Researcher: The target is an anti-sigma factor antagonist from an unclassified Cyanobium. Its sequence is MEDLYVLRPSGFIDAEKGLELRHTIGDLVAARPQDILIDCAGVDFMDSSGFGCLVATLKRVREQGRQLYLCSLSSQLRMVLELTGTDRVFTVFPGYEECLAHLRSARPLTPPPPAR

The starting design is a 94-residue minibinder: MPSKKKYTGEYKGEILRADVIDSKDYSILEFTFGDKDFFVILRKNPPKRSKVAIFDRNSNELLKFEESDKKLSIEEIIEMLLKFEGLKIELKEV

Here is the predicted structure of the unmutated complex.
């Protein structure tokens, strides 16, 4: 799990917060070989500018060969993804622990150590 | 590619603004009218039907969720929002 960087934004993902996330994550994936999790447990709402930044962030992370995960979405955030059709593009977990459990079972794209 | 569009106008002395991100499959509309602030998501090309969700941005509550057999335009969504607010305001005036 040292391969995962976790960000925990809070409040409102608007243009300012979304740009901040985009820049922070962009710098992280350019400098380090980590995947990114955005834990949205503290996020109440996402507006159109924040959504646009989130989509741009996903594209940037994938262009660097890394994965972007989301978890703990409020009902509003889930509905934004569902109605925009981006729920099929983002990888979303119910919570942080479910994301960790998935990563343990799925293993990174790098070859895992031999089981035997 | 999503396009950004802006609408402005006036209804019964109040300033109306709508900021829209518009794409082939969806639109997101941020609509203000007086002290009301709505966040609207429109799914244009669902497998079967269009879908619209309307949120009050001040309370973060879902105010309305509807499905429609026809594709809804941004102008129709603005009209729906005006009727939603207008039903409350216009019923009092009429």
């Amino acid at each position: 799990m040292e391969d995962l960087y976790v960000l925990r934004p809070s409040g409102f993902i608007d243009a300012e917060k979304g740009l901040e996330l985009r820049h922070t994550i962009g710098d992280l994936v350019a400098a380090r070989p980590q995947d990114i999790l955005i834990d949205c447990a503290g996020v109440d709402f996402m507006d159109s500018s924040g959504f646009g930044c989130l989509v741009a962030t996903l594209k940037r992370v994938r262009e660097q060969g890394r994965q972007l995960y989301l978890c703990s979405l409020s009902s509003q955030l889930r509905m934004v993804l569902e109605l925009t059709g981006t729920d099929r593009v983002f990888t979303v977990f119910p919570g942080y622990e479910e994301c960790l459990a998935h990563l343990r079972s799925a293993r990174p794209l790098t070859p895992p150590p031999p089981a035997r | 590619m999503p396009s950004k569009k802006k609408y402005t106008g006036e209804y019964k002395g109040e300033i109306l603004r709508a900021d829209v991100i518009d794409s082939k499959d969806y639109s997101i509309l941020e609509f203000t009218f007086g002290d009301k602030d709505f966040f609207v998501i429109l799914r244009k090309n669902p497998p079967k039907r269009s879908k619209v969700a309307i949120f009050d941005r001040n309370s973060n509550e879902l105010l309305k969720f509807e499905e429609s057999d026809k594709k809804l335009s941004i102008e129709e969504i603005i009209e729906m929002l005006l009727k939603f607010e207008g039903l409350k305001i216009e019923l009092k005036e009429v």

Where does it sit?

Modeller: Its sheet lies against target loop residues F45 and D47 and helical residues including S48, F51, M79, V80 and L83. All structures and binding effects here are computed, not measured.

Researcher: Each variant modifies the baseline, the best design so far. Is R43K+R57K worse at binding than the start?

Modeller: No, it is predicted to be equivalent. The lysines keep the positive charges and pack as the arginines do, binder K43 against target L83 and binder K57 against target F45.

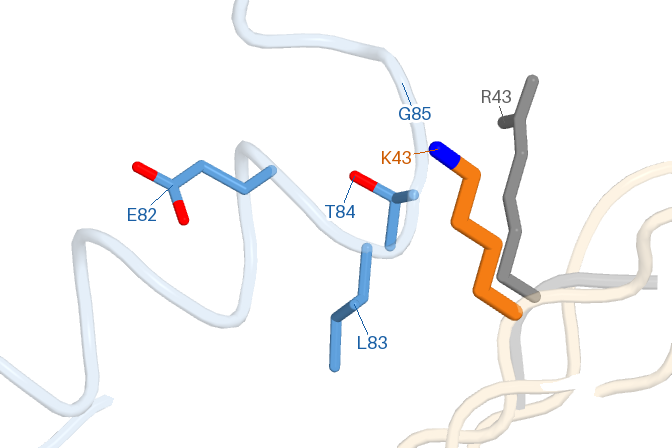
R43K near target E82, L83 and T84, with the old side chain gray, the new one orange and target residues blue. These views use one predicted model apiece and draw its polar contacts as dashes; some don't hold up in repeat predictions, and the text doesn't count them.

Researcher: Is F39R+I41F a stronger binder than the baseline?

Modeller: No, it is predicted to be far weaker, with no reliable pose. On strand 4, binder F39 covers target F45, D47 and V80, while I41 meets V80 and L83. Charge or extra bulk may disrupt this largely hydrophobic patch.

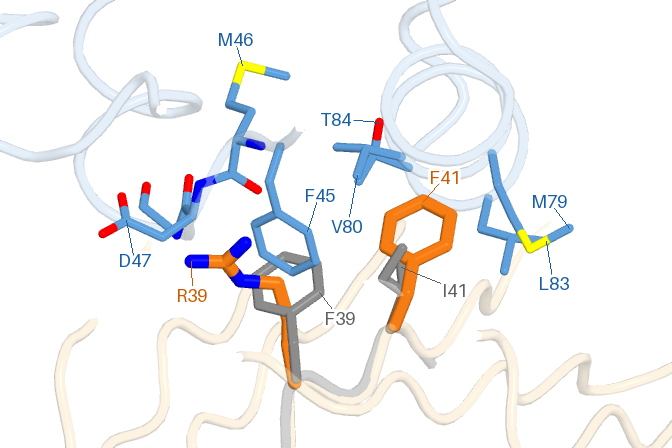
F39R+I41F overlaid on the baseline pose, near target F45, V80 and L83.

Researcher: Is L29M+E30N a stronger binder?

Modeller: Yes, it is predicted to be stronger and becomes the baseline. On strand 3, binder E30 hydrogen-bonds to target S48 but sits near the like-charged D47. Neutral N30 hydrogen-bonds to both, plausibly relieving repulsion. M29 only grazes S48, though its share cannot be separated.

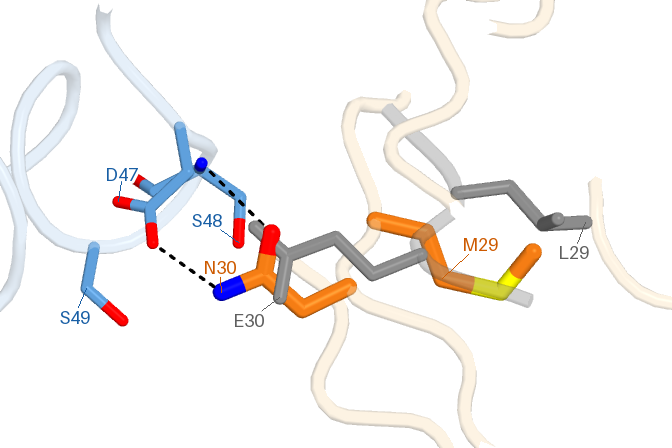
L29M+E30N beside target D47, S48 and S49.

Researcher: Is D19Y+I28K+N60I expected to enhance or reduce affinity?

Modeller: It is expected to reduce it sharply, and the placement becomes uncertain. In the baseline, binder D19 skims target S48, I28 packs against S48 and F51, and N60 against F45. Lysine beside F51 could be costly, but any of the substitutions might contribute.

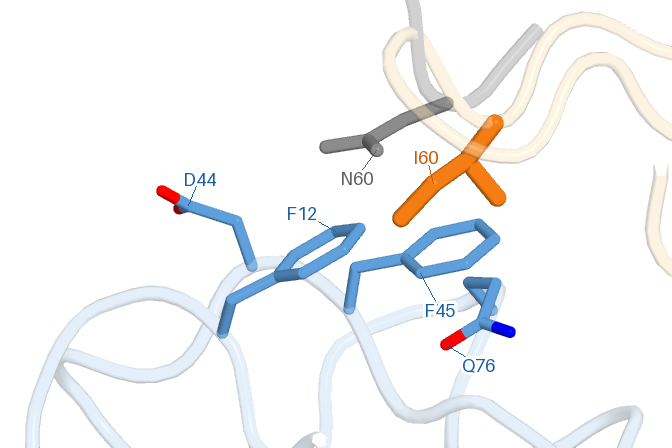
N60I overlaid on the baseline pose, near target F12, D44 and F45.

Researcher: Is I21A+F39L+R57A worse at binding than the baseline?

Modeller: Yes, far worse in the prediction. Binder position 21 stays peripheral, but L39 loses the phenylalanine's contacts with target M46, S48 and V80. A57 cannot make the baseline's salt bridge to D47, and N30 loses some bonding to S48. The smaller side chains probably leave the interface underfilled.

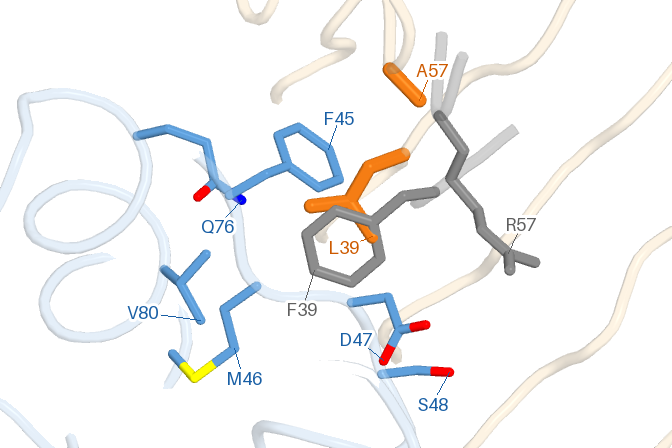
F39L+R57A near target F45, D47 and V80.

Researcher: Is M29N stronger than the baseline?

Modeller: No, it is modelled as far weaker, without a dependable pose. The methionine's faint contact with target S48 doesn't explain that. Since leucine and methionine both allow a pose, this position may support the binder's hydrophobic core.

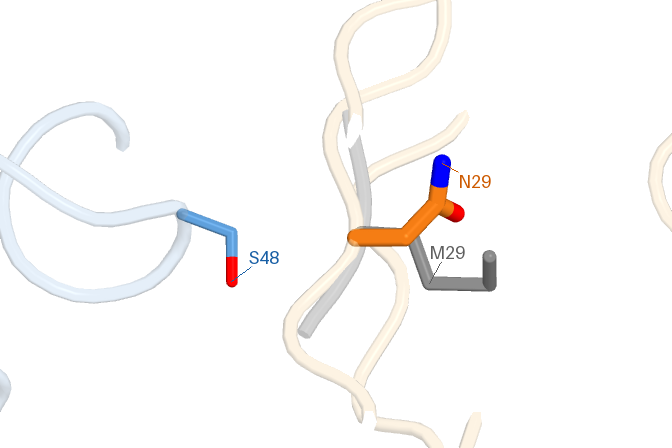
M29N near target S48.

Researcher: Is F39Y a stronger binder?

Modeller: No, it is predicted to be much weaker, with no settled pose. Binder F39 nestles among target F45, M46, D47, S48 and V80. Tyrosine adds only a hydroxyl, suggesting that this spot lacks room or a hydrogen-bond partner for it.

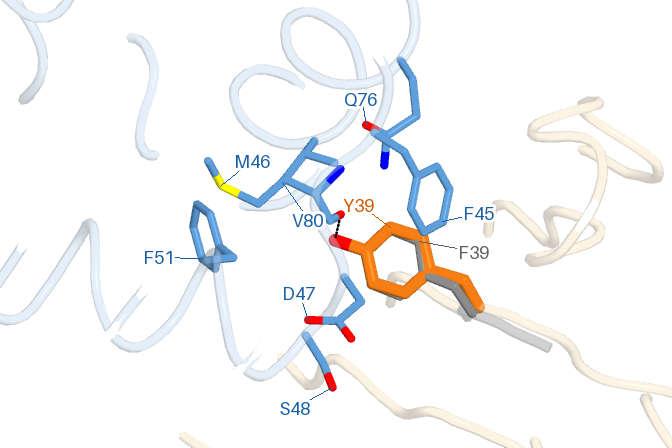
F39Y among target F45, M46, D47, S48 and V80.

Researcher: Should I21N+R43H enhance or reduce affinity?

Modeller: It is expected to reduce it. Binder H43 keeps the arginine's packing and hydrogen bond with target L83. On strand 2, N21 turns a glancing contact into hydrogen bonds with S48, while N30 loses some of its own. The asparagines may compete for that serine.

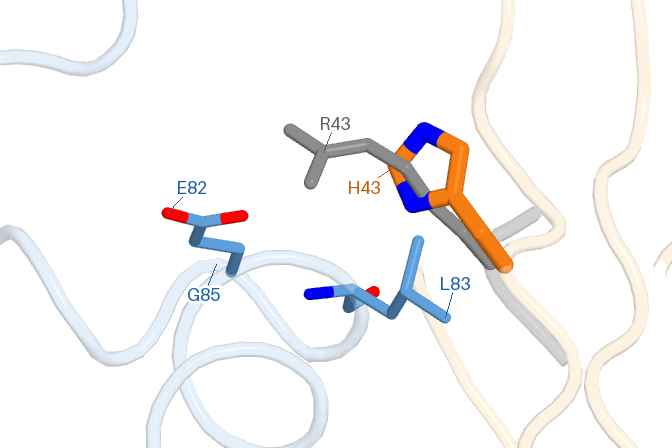
R43H near target E82, L83 and G85.

Researcher: Is R43E+R57M worse at binding than the baseline?

Modeller: Yes, it is predicted to be far worse, with no trustworthy pose. Binder R43 hydrogen-bonds to the backbone of target L83, and loop residue R57 pairs with D47. Neither replacement can do the same, and losing both positive charges may matter near this acidic residue.

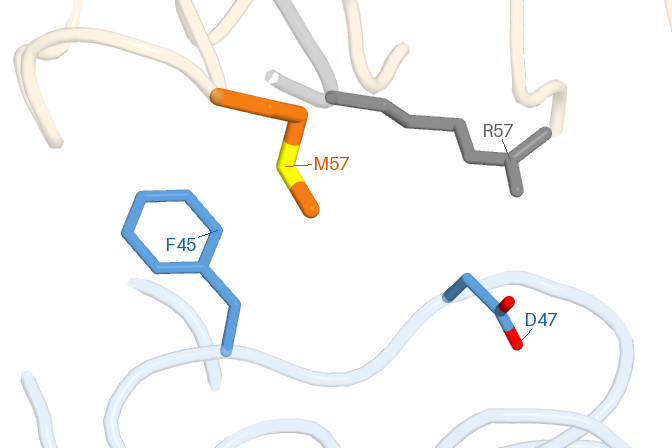
R57M near target F45 and D47.

Researcher: Is I21L+Y26E+F39Y stronger than the baseline?

Modeller: No, it is predicted to be far weaker and cannot be placed reliably. Binder I21 is marginal, whereas Y26 rests on target F51 and T84, where glutamate seems a poor substitute. F39Y alone already has this outcome, so the other substitutions cannot be judged.

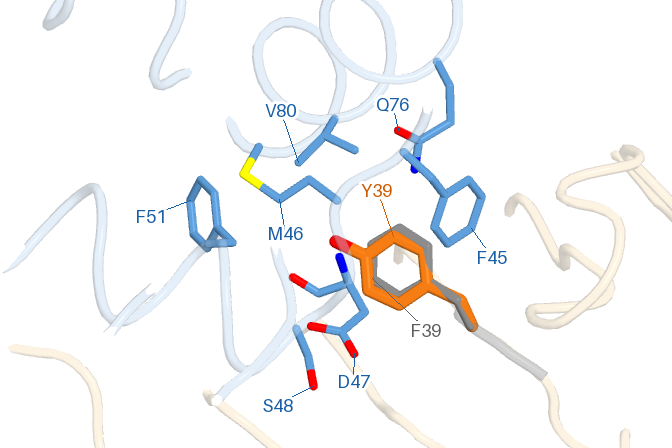
F39Y overlaid on the baseline pose, near target F45, M46 and V80.

Researcher: Is N60R a stronger binder?

Modeller: Yes, it is predicted to be far stronger and becomes the baseline. On strand 6, binder N60 meets only target F45. Arginine also reaches F12 and forms a salt bridge with D44. Its length and charged tip seem well matched to aromatic rings beside an acid.

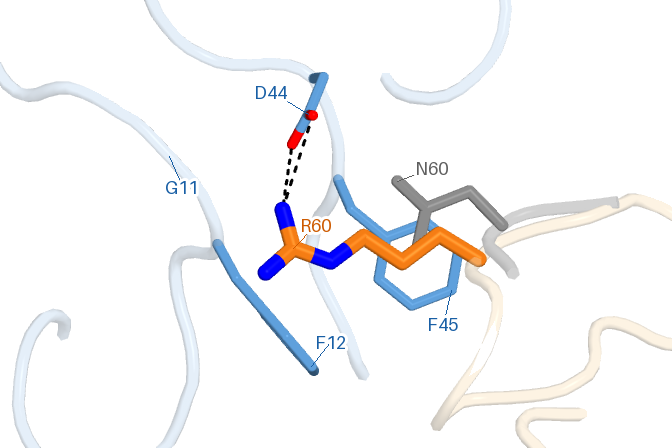
N60R beside target F12, D44 and F45.

Researcher: Is K24E+I28V+R43E expected to enhance or reduce affinity?

Modeller: It is expected to enhance it, so all three carry forward. Binder loop position 24 has no lasting target contact either way, and V28 retains packing against target S48 and F51. E43 still touches L83 but loses the arginine's hydrogen bonds to the E82 and L83 backbone, while N30 gains one to S49. These contacts don't clearly explain the gain, but tolerance of E43 here casts suspicion on R57M in the earlier pair.

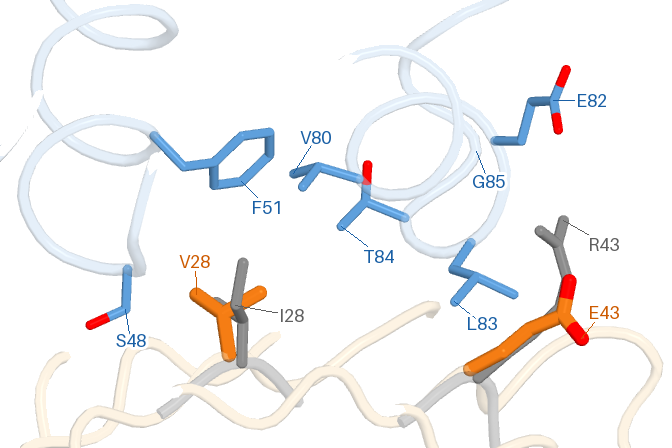
I28V+R43E near target S48, F51, E82 and L83.

Researcher: Is N45W worse at binding than the baseline?

Modeller: No, it is computed to be equivalent, so the baseline stays. Neither side chain at this binder loop position touches the target consistently.

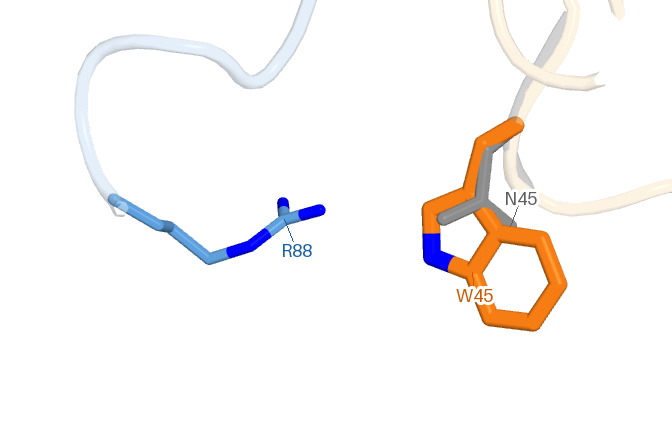
N45W with target R88.

Researcher: Is R60M stronger than the baseline?

Modeller: No, it is predicted to be far weaker, with an uncertain pose. Methionine might pack against target F12 and F45 but cannot form the salt bridge to D44. Since asparagine also allows a pose, polarity probably matters here too.

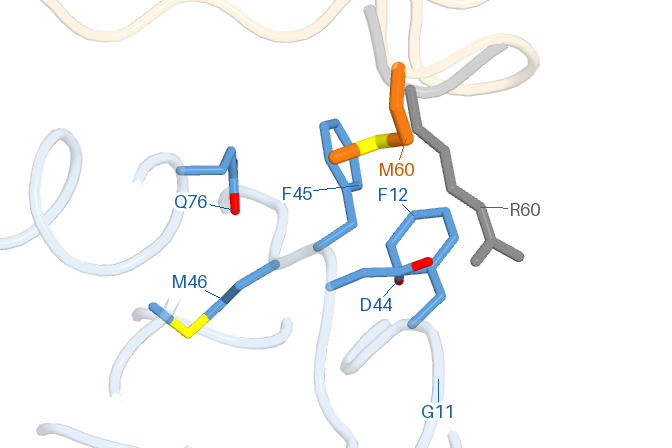
R60M overlaid on the baseline pose, near target F12, D44 and F45.

Researcher: Is N45V+F55W+F65V a stronger binder?

Modeller: No, it is predicted to bind about as well. Binder position 45 stays off the interface. On strand 5, W55 meets target F45, Q76 and M79, just as phenylalanine does. V65 gives up L83 and only brushes M79, while binder L62 gains packing on M79, perhaps compensating.

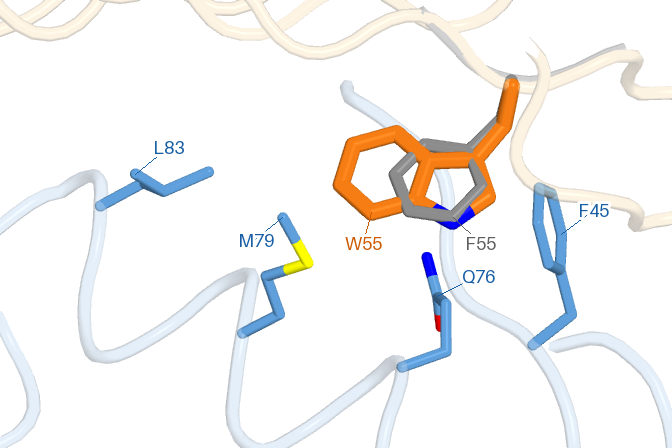
F55W near target F45, Q76 and M79.

Researcher: Should L16V+F55W enhance or reduce affinity?

Modeller: It is expected to do neither. Binder position 16 stays clear of the target, and W55 again keeps the same partners. Added packing of binder R60 on target D44 and F65 on M79 brings no evident benefit.

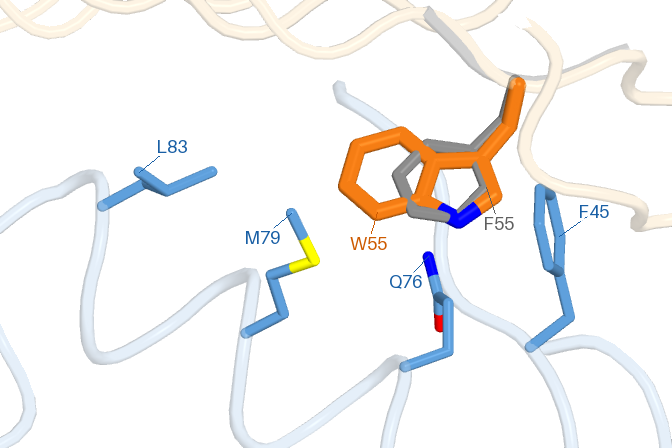
F55W beside target F45, Q76, M79 and L83.

Researcher: Is Y26F worse at binding than the baseline?

Modeller: No, it is modelled as equivalent. Either ring packs against target F51 and T84, so the hydroxyl seems dispensable. Binder V28 gains a backbone hydrogen bond to S48 without apparent effect.

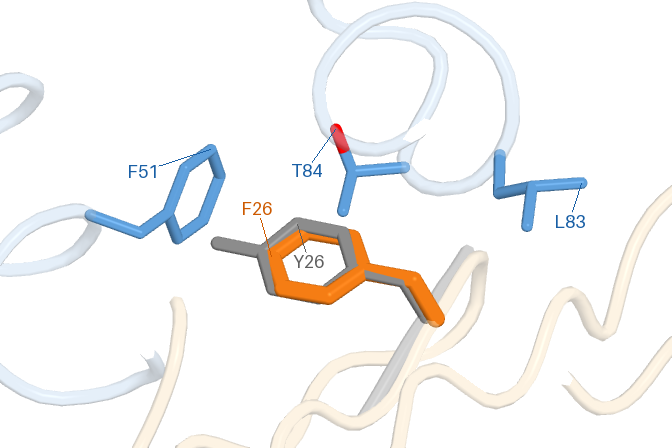
Y26F beside target F51 and T84.

Researcher: Is P2M+I41V stronger than the baseline?

Modeller: No, it is predicted to be equivalent. Binder M2 on strand 1 gains contact with target V55. The shorter V41 keeps L83 but loses V80, and N30 loses its bond to S49. These changes may offset each other.

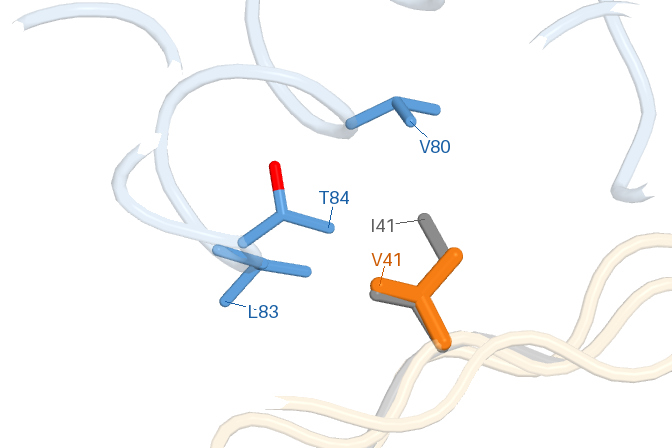
I41V near target V80, L83 and T84.

Researcher: Which design is best overall?

Modeller: The one carrying K24E+I28V+L29M+E30N+R43E+N60R. It has a confidently modelled interface and is predicted to bind far better than the start: MPSKKKYTGEYKGEILRADVIDSEDYSVMNFTFGDKDFFVILEKNPPKRSKVAIFDRNSRELLKFEESDKKLSIEEIIEMLLKFEGLKIELKEV

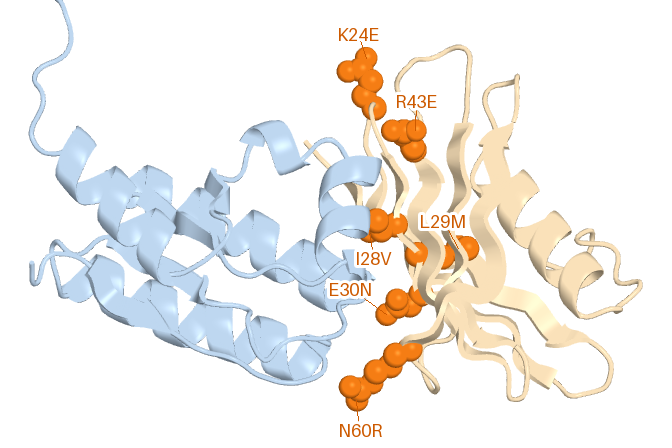
The final complex, with the target pale blue, the binder pale orange and side chains that differ from the start as orange spheres.

Researcher: What does this target want from a binder?

Modeller: The predictions favor a hydrophobic sheet with well-placed polar partners. At its centre, phenylalanine at binder 39 covers target F45 and V80. Aromatic rings at 26 and 55 meet F51 and M79 respectively, and isoleucine or valine suits 28 and 41. Around target D44, D47 and S48, they favor arginine at binder 60, a positive side chain at 57 and neutral asparagine at 30. Positions 43 and 45 are more permissive.

They argue against tyrosine at 39, asparagine at 29 and methionine at 60. Less certainly, because those substitutions come in groups, they discourage an acid facing target D47 and charges on the hydrophobic patch.